# Design review: a minibinder for the STAS-domain antisigma-factor antagonist of Gordonia bronchialis

The target is a sulfate transporter/antisigma-factor antagonist STAS protein from Gordonia bronchialis, possibly one domain of it.

Target sequence: MTASKPYCLQRFSGEIDMRNTIDFAAVLDRILVEPHDRIVIDMTCVDFAGTSALTVLTQFCAAATESSTRVVVACGRAVARPIEACGLGPIETYDSVDAAIRAISTP

Starting binder sequence: SDDPEKEAAKRQDADNLEKMALNAVKDPEEAALLKKIFKGLRKMPADEMLEFAYKLTKEYLNQ

Predicted starting complex, target first:
């Protein structure tokens, strides 16, 4: 029986807007500098993501794809609905952290 | 049942909110992104659209 493949888990909470987007982006950039094959971004406790935050998230997912890194995002409606409505992505989203972890842990 | 007058009023409120946010934004590139986001929000049901429009505009007014 093989163990689940390792993944990086990063959580965010509260509101991500113009005032703290630089910090949000800096955390994501640090994750990309490290050699991760699999990343889970937990935004289920984020209750607002502004224009800049959604742009940064989209750019992060694109950069990860270019590096052959799989990113999944766990999020509620505050993040999922704008992504869907604005056609942002592609971004692989799940409505719970457990679902996101399961998706990225198995082949 | 939907009430067309209430729906139209919510759509007008979102238009007014977008104008308020755009008046607060000085950077043309940020204004363009804001317009794209509002265009996407208008695809939502009116109540949900207004919720997100209000929150987004408040970000710029409270700067």
């Amino acid at each position: 029986m093989t163990a689940s493949k390792p993944y990086c888990l990063q959580r965010f909470s509260g509101e991500i807007d113009m005032r703290n987007t630089i910090d949000f982006a800096a955390v994501l950039d640090r994750i990309l500098v490290e050699p991760h094959d699999r990343i889970v971004i937990d935004m289920t406790c984020v209750d607002f993501a502004g224009t800049s935050a959604l742009t940064v998230l989209t750019q992060f997912c694109a950069a990860a794809t270019e590096s052959s890194t799989r990113v999944v995002v766990a999020c509620g409606r505050a993040v999922a609905r704008p992504i869907e409505a604005c056609g942002l992505g592609p971004i692989e989203t799940y409505d719970s952290v457990d679902a996101a972890i399961r998706a990225i842990s198995t082949p | 049942s939907d009430d067309p007058e209430k729906e139209a009023a919510k759509r007008q409120d979102a238009d007014n909110l977008e104008k308020m946010a755009l008046n607060a934004v000085k950077d043309p590139e940020e204004a363009a992104l804001l317009k794209k986001i509002f265009k996407g929000l208008r695809k939502m049901p009116a109540d949900e659209m207004l919720e997100f429009a209000y929150k987004l505009t408040k970000e710029y007014l409270n700067q």

The structures and binding changes described here are a computational model's predictions; none of them has been observed in an experiment.

Round 1. The first mutation is p.Glu48Gln, near the start of the binder's helix 3. The starting design is the reference, and the model finds no reliable placement for it on the target, so no contact can be assigned to Glu48. p.Glu48Gln is predicted to be unfavorable for binding, and the reference stays as it is. The variant has no dependable placement either, so the contacts do not explain the result. What is certain is the chemistry: glutamine is close to glutamate in size but has no negative charge.

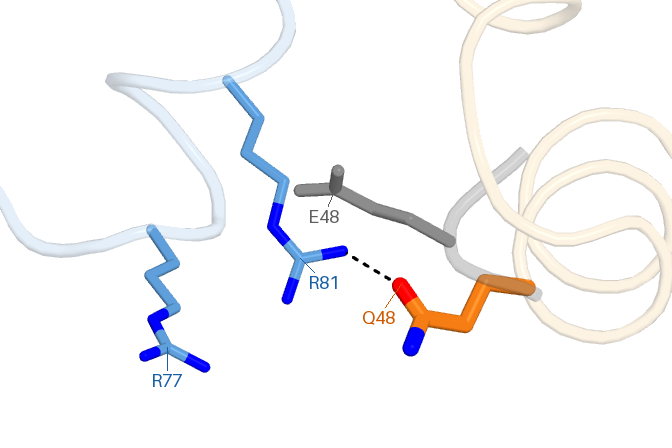
p.Glu48Gln on the binder, with the old side chain in gray, the new one in orange, and target residues Arg77 and Arg81 in blue. These views use one predicted model apiece and draw its polar contacts as dashes; the text goes by what most predictions agree on, which may be fewer bonds.

Round 2. p.Ile37Phe changes a residue in the binder's helix 2. The reference still has no reliable placement, so Ile37 has no known contacts. The affinity conferred by p.Ile37Phe is predicted to exceed that of the reference by a wide margin, and the mutation is carried forward. The model now settles on a defined complex, in which Phe37 lies against the target's Thr51, Leu54, Cys86 and Leu88. A likely reason is that the larger, aromatic side chain covers more of this mostly nonpolar surface than isoleucine can.

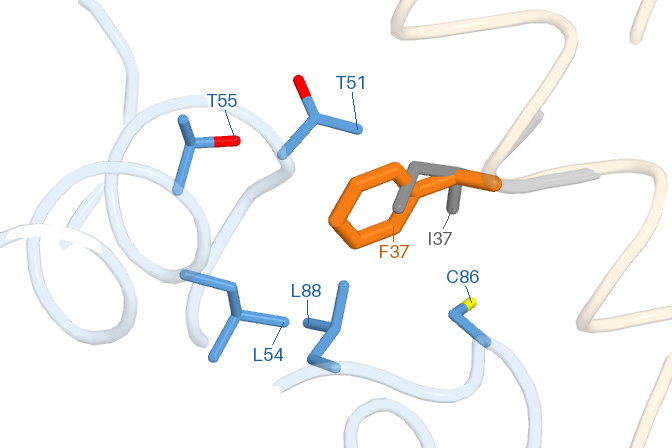
p.Ile37Phe beside target residues Thr51, Leu54, Thr55, Cys86 and Leu88.

Round 3. Two helix 3 residues change together in p.Glu51Trp/p.Leu56Lys. In the reference, Glu51 forms a salt bridge with the target's Arg77, and Leu56 rests against the target's Thr51. The pair likely makes the binder, relative to the reference, a much looser binder, and the reference is kept. The variant loses its defined placement, so neither new side chain has contacts to report. Tryptophan cannot replace the acid's charge opposite Arg77, and lysine puts a charge where a nonpolar side chain was. Either could contribute, and this round cannot separate them.

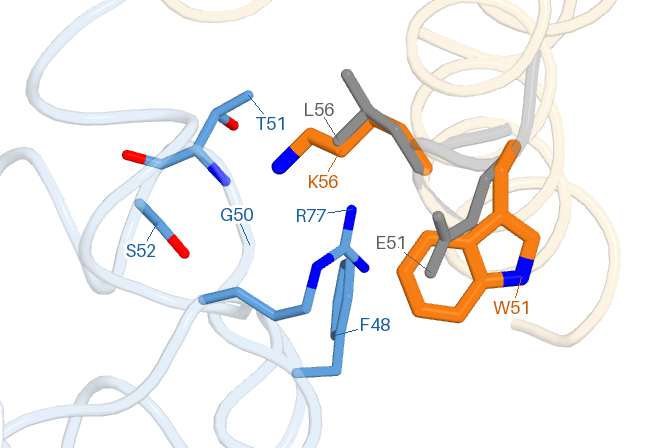
p.Glu51Trp/p.Leu56Lys laid onto the earlier design's pose, near target residues Phe48, Gly50, Thr51, Ser52 and Arg77.

Round 4. The next pair is p.Met44Ile/p.Phe52Tyr. Met44, in the loop between helices 2 and 3, packs against the target's Arg81 and Ala85. Phe52, in helix 3, packs against Arg77, Ala78, Arg81 and Pro82. Together the two mutations are predicted to be strongly unfavorable for binding, and neither is kept. Ile44 holds on to Arg81 but loses Ala85. Tyr52 moves to Phe48 and Pro82 and hydrogen-bonds to the backbone of Ala49. Elsewhere, the binder's Lys43 gains Ala85 and Leu56 gains Phe48, while Glu51 loses its salt bridge with Arg77. That lost charge pairing is a plausible cost, but the round does not show which mutation causes it.

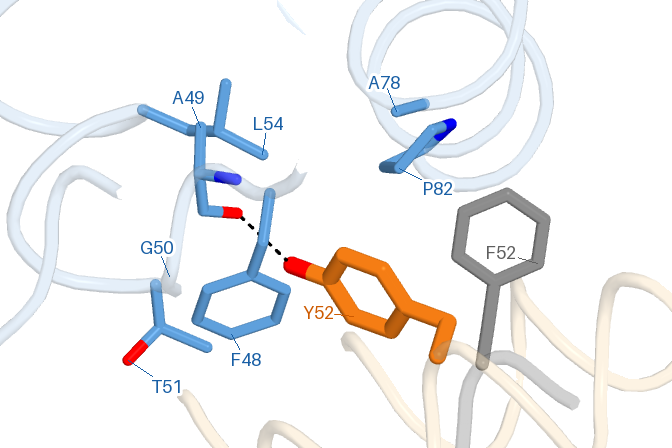
p.Phe52Tyr from the double variant, with target residues Phe48, Ala49, Gly50, Thr51, Leu54, Ala78 and Pro82.

Round 5. Here p.Phe52Tyr is made alone, replacing the same helix 3 phenylalanine and its packing on the target's Arg77, Ala78, Arg81 and Pro82. The affinity conferred by p.Phe52Tyr is predicted to trail that of the reference, and the phenylalanine stays. Tyr52 packs on Phe48, Ala78 and Pro82 and hydrogen-bonds to the backbone of Arg77 and Ala78. The binder's Lys43 gains Ala85, but Leu33 loses Thr51, Met44 loses Arg81 and Glu51 loses its salt bridge with Arg77. The added hydroxyl probably draws the ring toward polar partners, at the expense of contacts around it.

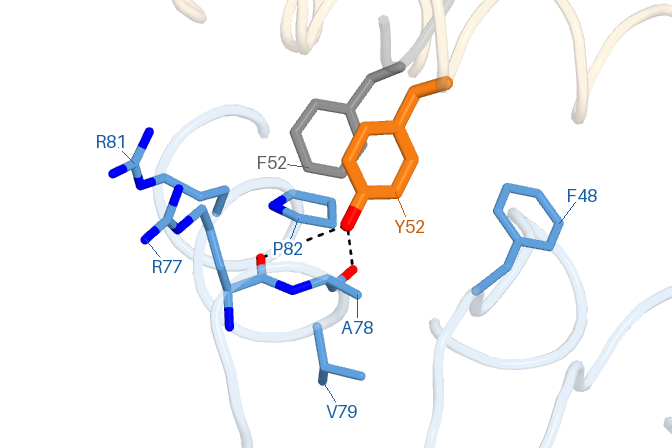
p.Phe52Tyr alone, with target residues Phe48, Arg77, Ala78, Val79, Arg81 and Pro82.

Round 6. p.Phe37Tyr/p.Glu48Leu pairs a helix 2 change with one in helix 3. Phe37 packs on the target's Thr51, Leu54, Cys86 and Leu88. Glu48 forms salt bridges with Arg77 and Arg81 and also packs on Arg81. The pair likely makes the binder, relative to the reference, a much looser binder, and the reference does not change. Tyr37 keeps Thr51, Leu54 and Cys86, adds Gly50 and Pro82, and hydrogen-bonds to the backbone of Ala49, but loses Leu88. Leu48 has no lasting contact with the target. Glu51 also loses its salt bridge, Met44 loses Ala85, and Phe52 trades Arg77 for Phe48. Leu56 gains Phe48, while Glu59 comes near Asp17, which has the same charge. The missing acid opposite two arginines is a likely cost, though the effect of Tyr37 cannot be separated from it.

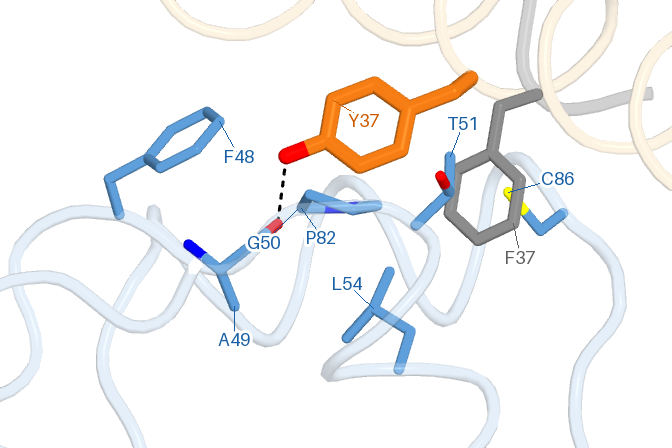
p.Phe37Tyr from the double variant, with target residues Phe48, Ala49, Gly50, Thr51, Leu54, Pro82 and Cys86.

Round 7. p.Glu51Asp/p.Gln63Asn makes two conservative changes. Glu51, in helix 3, forms a salt bridge with the target's Arg77, while Gln63, at the binder's C-terminal end, has no lasting contact. The pair is predicted to be strongly unfavorable for binding, and the reference stands. The variant has no reliable placement, so the contacts cannot explain the loss. Aspartate keeps the charge on a shorter side chain, which may reach Arg77 less well. The part played by Asn63 remains unknown.

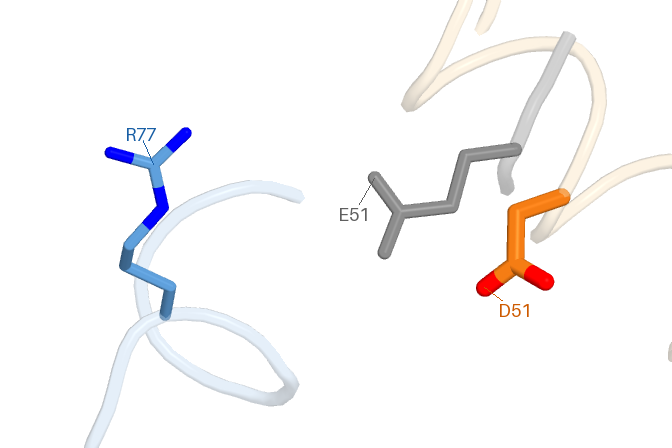
p.Glu51Asp from the double variant, with target residue Arg77.

Round 8. p.Lys36Phe/p.Lys55Gly removes two lysines. Lys36, in helix 2, only grazes the target's Cys86 and Leu88, and Lys55, in helix 3, lies against Phe48. The affinity conferred by the pair is predicted to exceed that of the reference by a wide margin, and both mutations are carried forward. Phe36 now packs firmly on Cys86 and Leu88. Gly55 has only a slight contact with Phe48, but the neighboring Leu56 gains Phe48 and Gly50. An aromatic ring probably suits the nonpolar Cys86 and Leu88 better than a charged lysine does, although the share owed to Gly55 is not isolated.

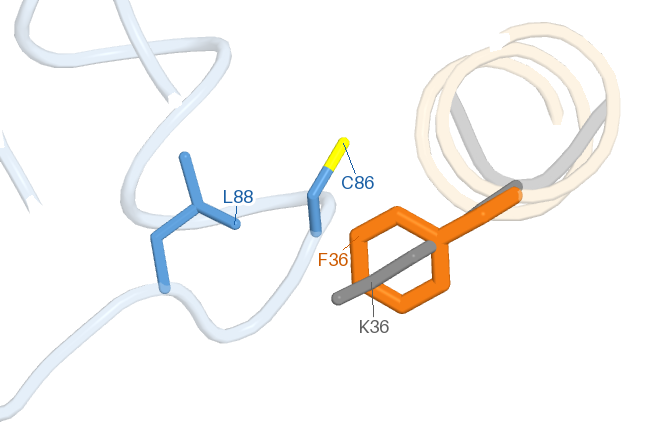
p.Lys36Phe from the double variant, with target residues Cys86 and Leu88.

Round 9. p.Glu48Tyr returns to the start of helix 3, where Glu48 forms salt bridges with the target's Arg77 and Arg81 and packs on Arg81. The mutation likely makes the binder, relative to the reference, a much looser binder, so Glu48 is retained. Tyr48 still packs on both arginines and hydrogen-bonds to Arg77. Nearby, Phe52 loses Arg77, Ala78 and Arg81 and turns to Phe48. The probable reason is charge: tyrosine can touch the arginines but cannot offer them a carboxylate.

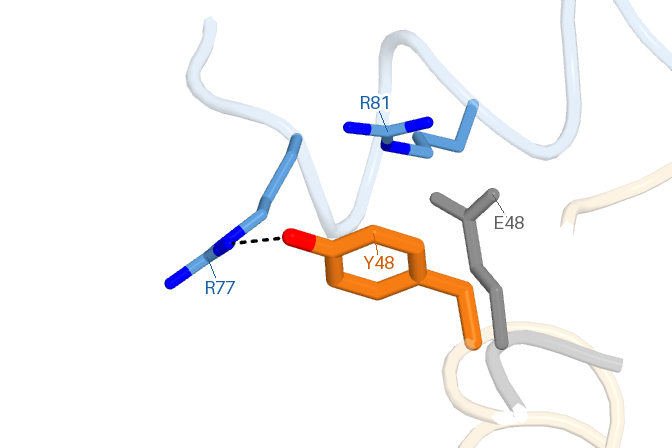
p.Glu48Tyr with target residues Arg77 and Arg81.

Round 10. p.Phe37Gln/p.Met44Ile changes helix 2 and the loop after it. Phe37 packs on the target's Thr51, Leu54, Cys86 and Leu88, and Met44 on Arg81 and Ala85. The pair is predicted to be strongly unfavorable for binding, and neither mutation is kept. The defined placement is lost, leaving no new contacts to compare. Glutamine is polar and lacks the ring that covers Leu54, Cys86 and Leu88, which may account for much of the loss, but Ile44 could also contribute.

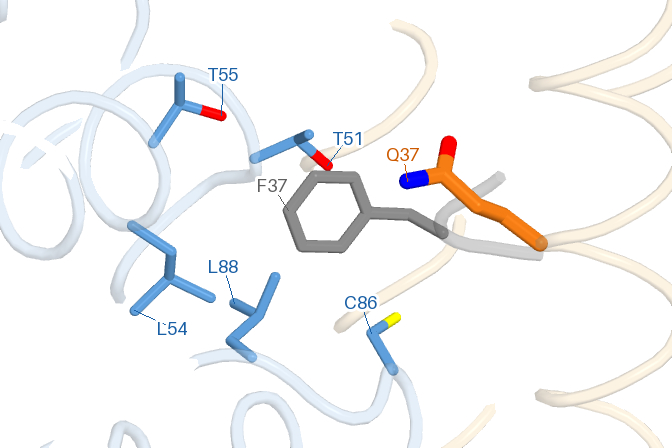
p.Phe37Gln from the double variant, with target residues Thr51, Leu54, Thr55, Cys86 and Leu88.

Round 11. p.Glu30Lys reverses a charge near the start of helix 2, where Glu30 makes only slight contact with the target's Met18. The affinity conferred by p.Glu30Lys is predicted to exceed that of the reference, and the mutation is carried forward. Lys30 packs on Met18, and the binder's Glu59 gains contact with Gly50. The long hydrocarbon part of lysine can lie against methionine, which probably helps.

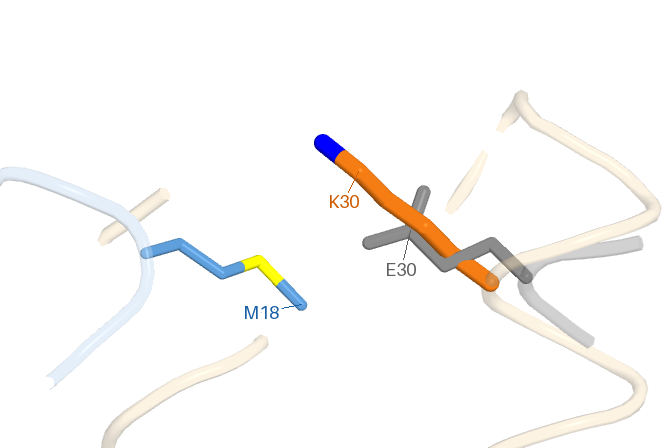
p.Glu30Lys with target residue Met18.

Round 12. p.Gly40Leu puts a bulky side chain in helix 2, where Gly40 sits lightly against the target's Ala85 and Cys86. The mutation likely makes the binder, relative to the reference, a much looser binder, and the glycine stays. The variant has no reliable placement. Leucine probably needs more room than this close approach allows.

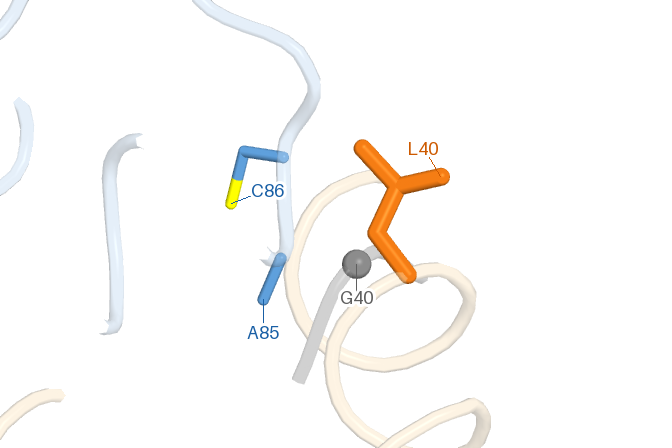
p.Gly40Leu with target residues Ala85 and Cys86.

Round 13. p.Phe36Met/p.Asn62Val alters both ends of the interface. Phe36, in helix 2, packs on the target's Cys86 and Leu88, while Asn62, near the end of helix 3, makes a hydrogen bond to Arg19 through its own backbone. The pair is predicted to be strongly unfavorable for binding, and the reference is unchanged. Met36 only skims Cys86 and Leu88, and Val62 has no lasting contact. Methionine is nonpolar but has no aromatic ring, so weaker coverage at position 36 is a plausible cause, with the effect of Val62 unresolved.

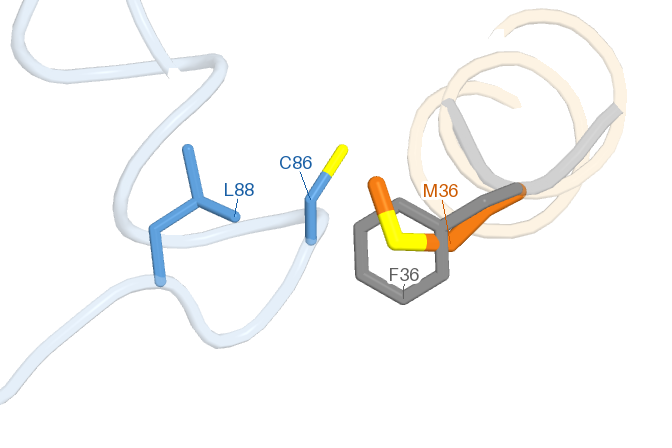
p.Phe36Met from the double variant, with target residues Cys86 and Leu88.

Round 14. p.Lys43Val replaces a lysine at the end of helix 2 whose side chain hydrogen-bonds to the backbone of the target's Ala85. The affinity conferred by p.Lys43Val is predicted to be about equal to that of the reference, which is kept. Val43 gives up the hydrogen bond and packs on Ala85 instead. One nonpolar contact seems to make up for one polar contact.

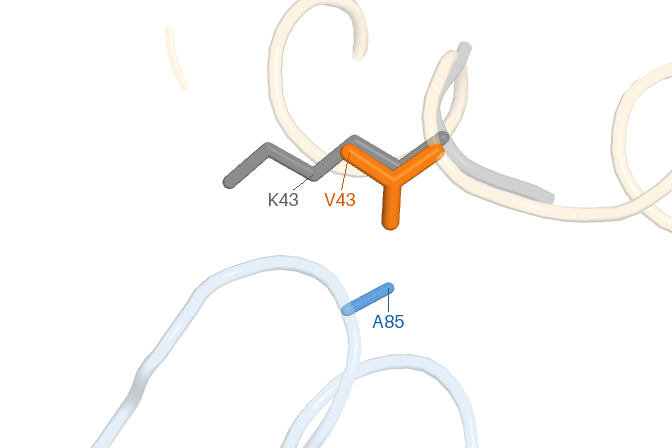
p.Lys43Val with target residue Ala85.

Round 15. p.Glu59Ala trims a helix 3 side chain that packs on the target's Asp17, Met18, Phe48 and Gly50 and hydrogen-bonds to the backbone of Met18 and Thr51. The mutation likely makes the binder, relative to the reference, a looser binder, and Glu59 stays. Ala59 keeps only Phe48, and the adjacent Tyr60 loses its packing on Thr51. Alanine is too small to span these contacts and has no side-chain group for hydrogen bonding.

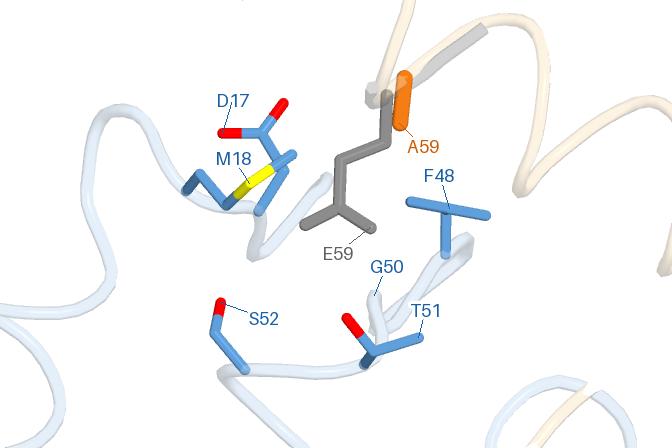
p.Glu59Ala with target residues Asp17, Met18, Phe48, Gly50, Thr51 and Ser52.

Round 16. p.Phe37Thr tests the helix 2 phenylalanine alone, at its site on the target's Thr51, Leu54, Cys86 and Leu88. It is predicted to be strongly unfavorable for binding, and Phe37 is kept. Thr37 touches only Thr51. Farther along, Phe52 loses Arg77, and both Leu56 and Glu59 lose Gly50. Threonine is probably too small, and too polar, to cover the nonpolar residues.

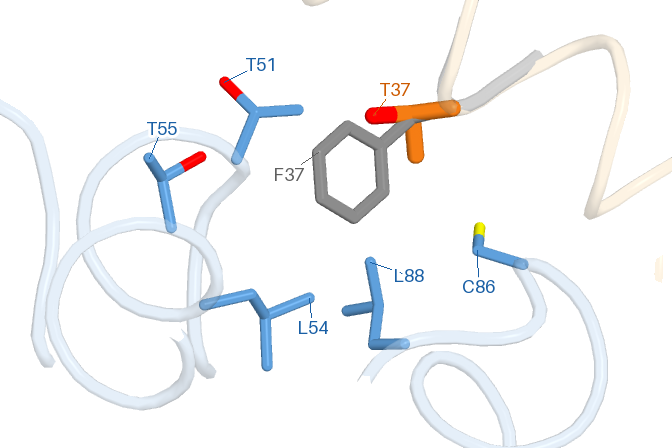
p.Phe37Thr with target residues Thr51, Leu54, Thr55, Cys86 and Leu88.

Round 17. p.Phe52Glu places an acid in helix 3 where Phe52 packs on the target's Arg77, Ala78, Arg81 and Pro82. The affinity conferred by p.Phe52Glu is predicted to trail that of the reference by a wide margin, and the phenylalanine stays. Glu52 finds no lasting contact, even with two arginines in the area. Glu51 gains a salt bridge with Arg81, but Glu48 loses its own with Arg77, and Leu56 loses Gly50. The charge does not seem to repay the loss of the ring's broad packing.

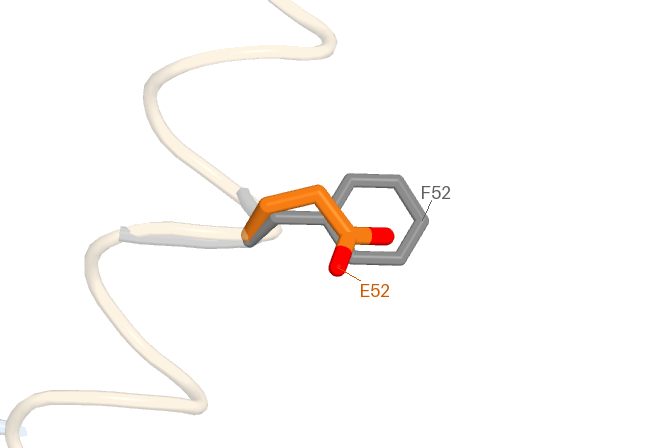
p.Phe52Glu in the variant's pose with the earlier binder laid onto it; no target residue lies close enough to be drawn.

The best design overall is the reference set in round 11. It carries p.Glu30Lys, p.Lys36Phe, p.Ile37Phe and p.Lys55Gly, and it is predicted to bind far better than the starting design.

Final binder sequence: SDDPEKEAAKRQDADNLEKMALNAVKDPEKAALLKFFFKGLRKMPADEMLEFAYGLTKEYLNQ

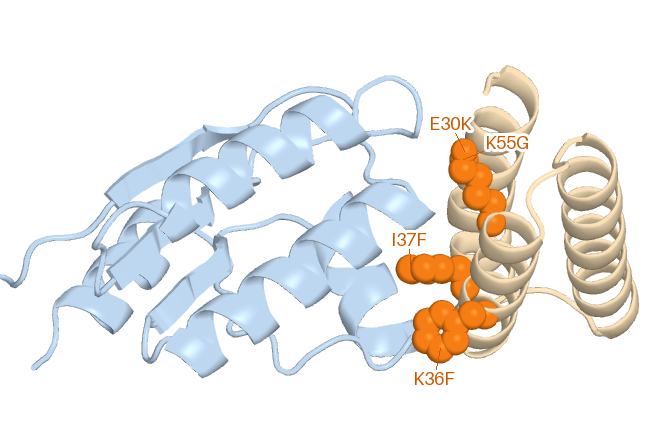
The whole final complex, with the target in pale blue, the binder in pale orange, and the side chains that differ from the start as orange spheres.

What this target wants from a binder, as far as the predictions show, is a nonpolar, aromatic patch beside an acidic one. The target's Leu54, Cys86 and Leu88 favor phenylalanine at binder position 37: isoleucine and threonine both fare far worse there, as do tyrosine and glutamine in pairs. Phenylalanine also looks best at position 36, but both tests there involve a second mutation. At position 52, phenylalanine is favored over tyrosine and, by more, over glutamate.

The target's Arg77 and Arg81 favor a glutamate at position 48, where tyrosine alone does far worse even though it still touches both. Glutamate also seems to suit position 51, with less certainty because both replacements come in pairs. Glutamate at position 59 is worth keeping for its reach across Met18, Phe48, Gly50 and Thr51, and lysine at position 30 is favored beside Met18. Position 43 is more tolerant, accepting lysine or valine about equally.

The predictions advise against bulk at Gly40 and against small or polar side chains at position 37. Leu56, Met44 and Asn62 are better left alone for now, since each has been changed only alongside another residue and its own contribution remains open.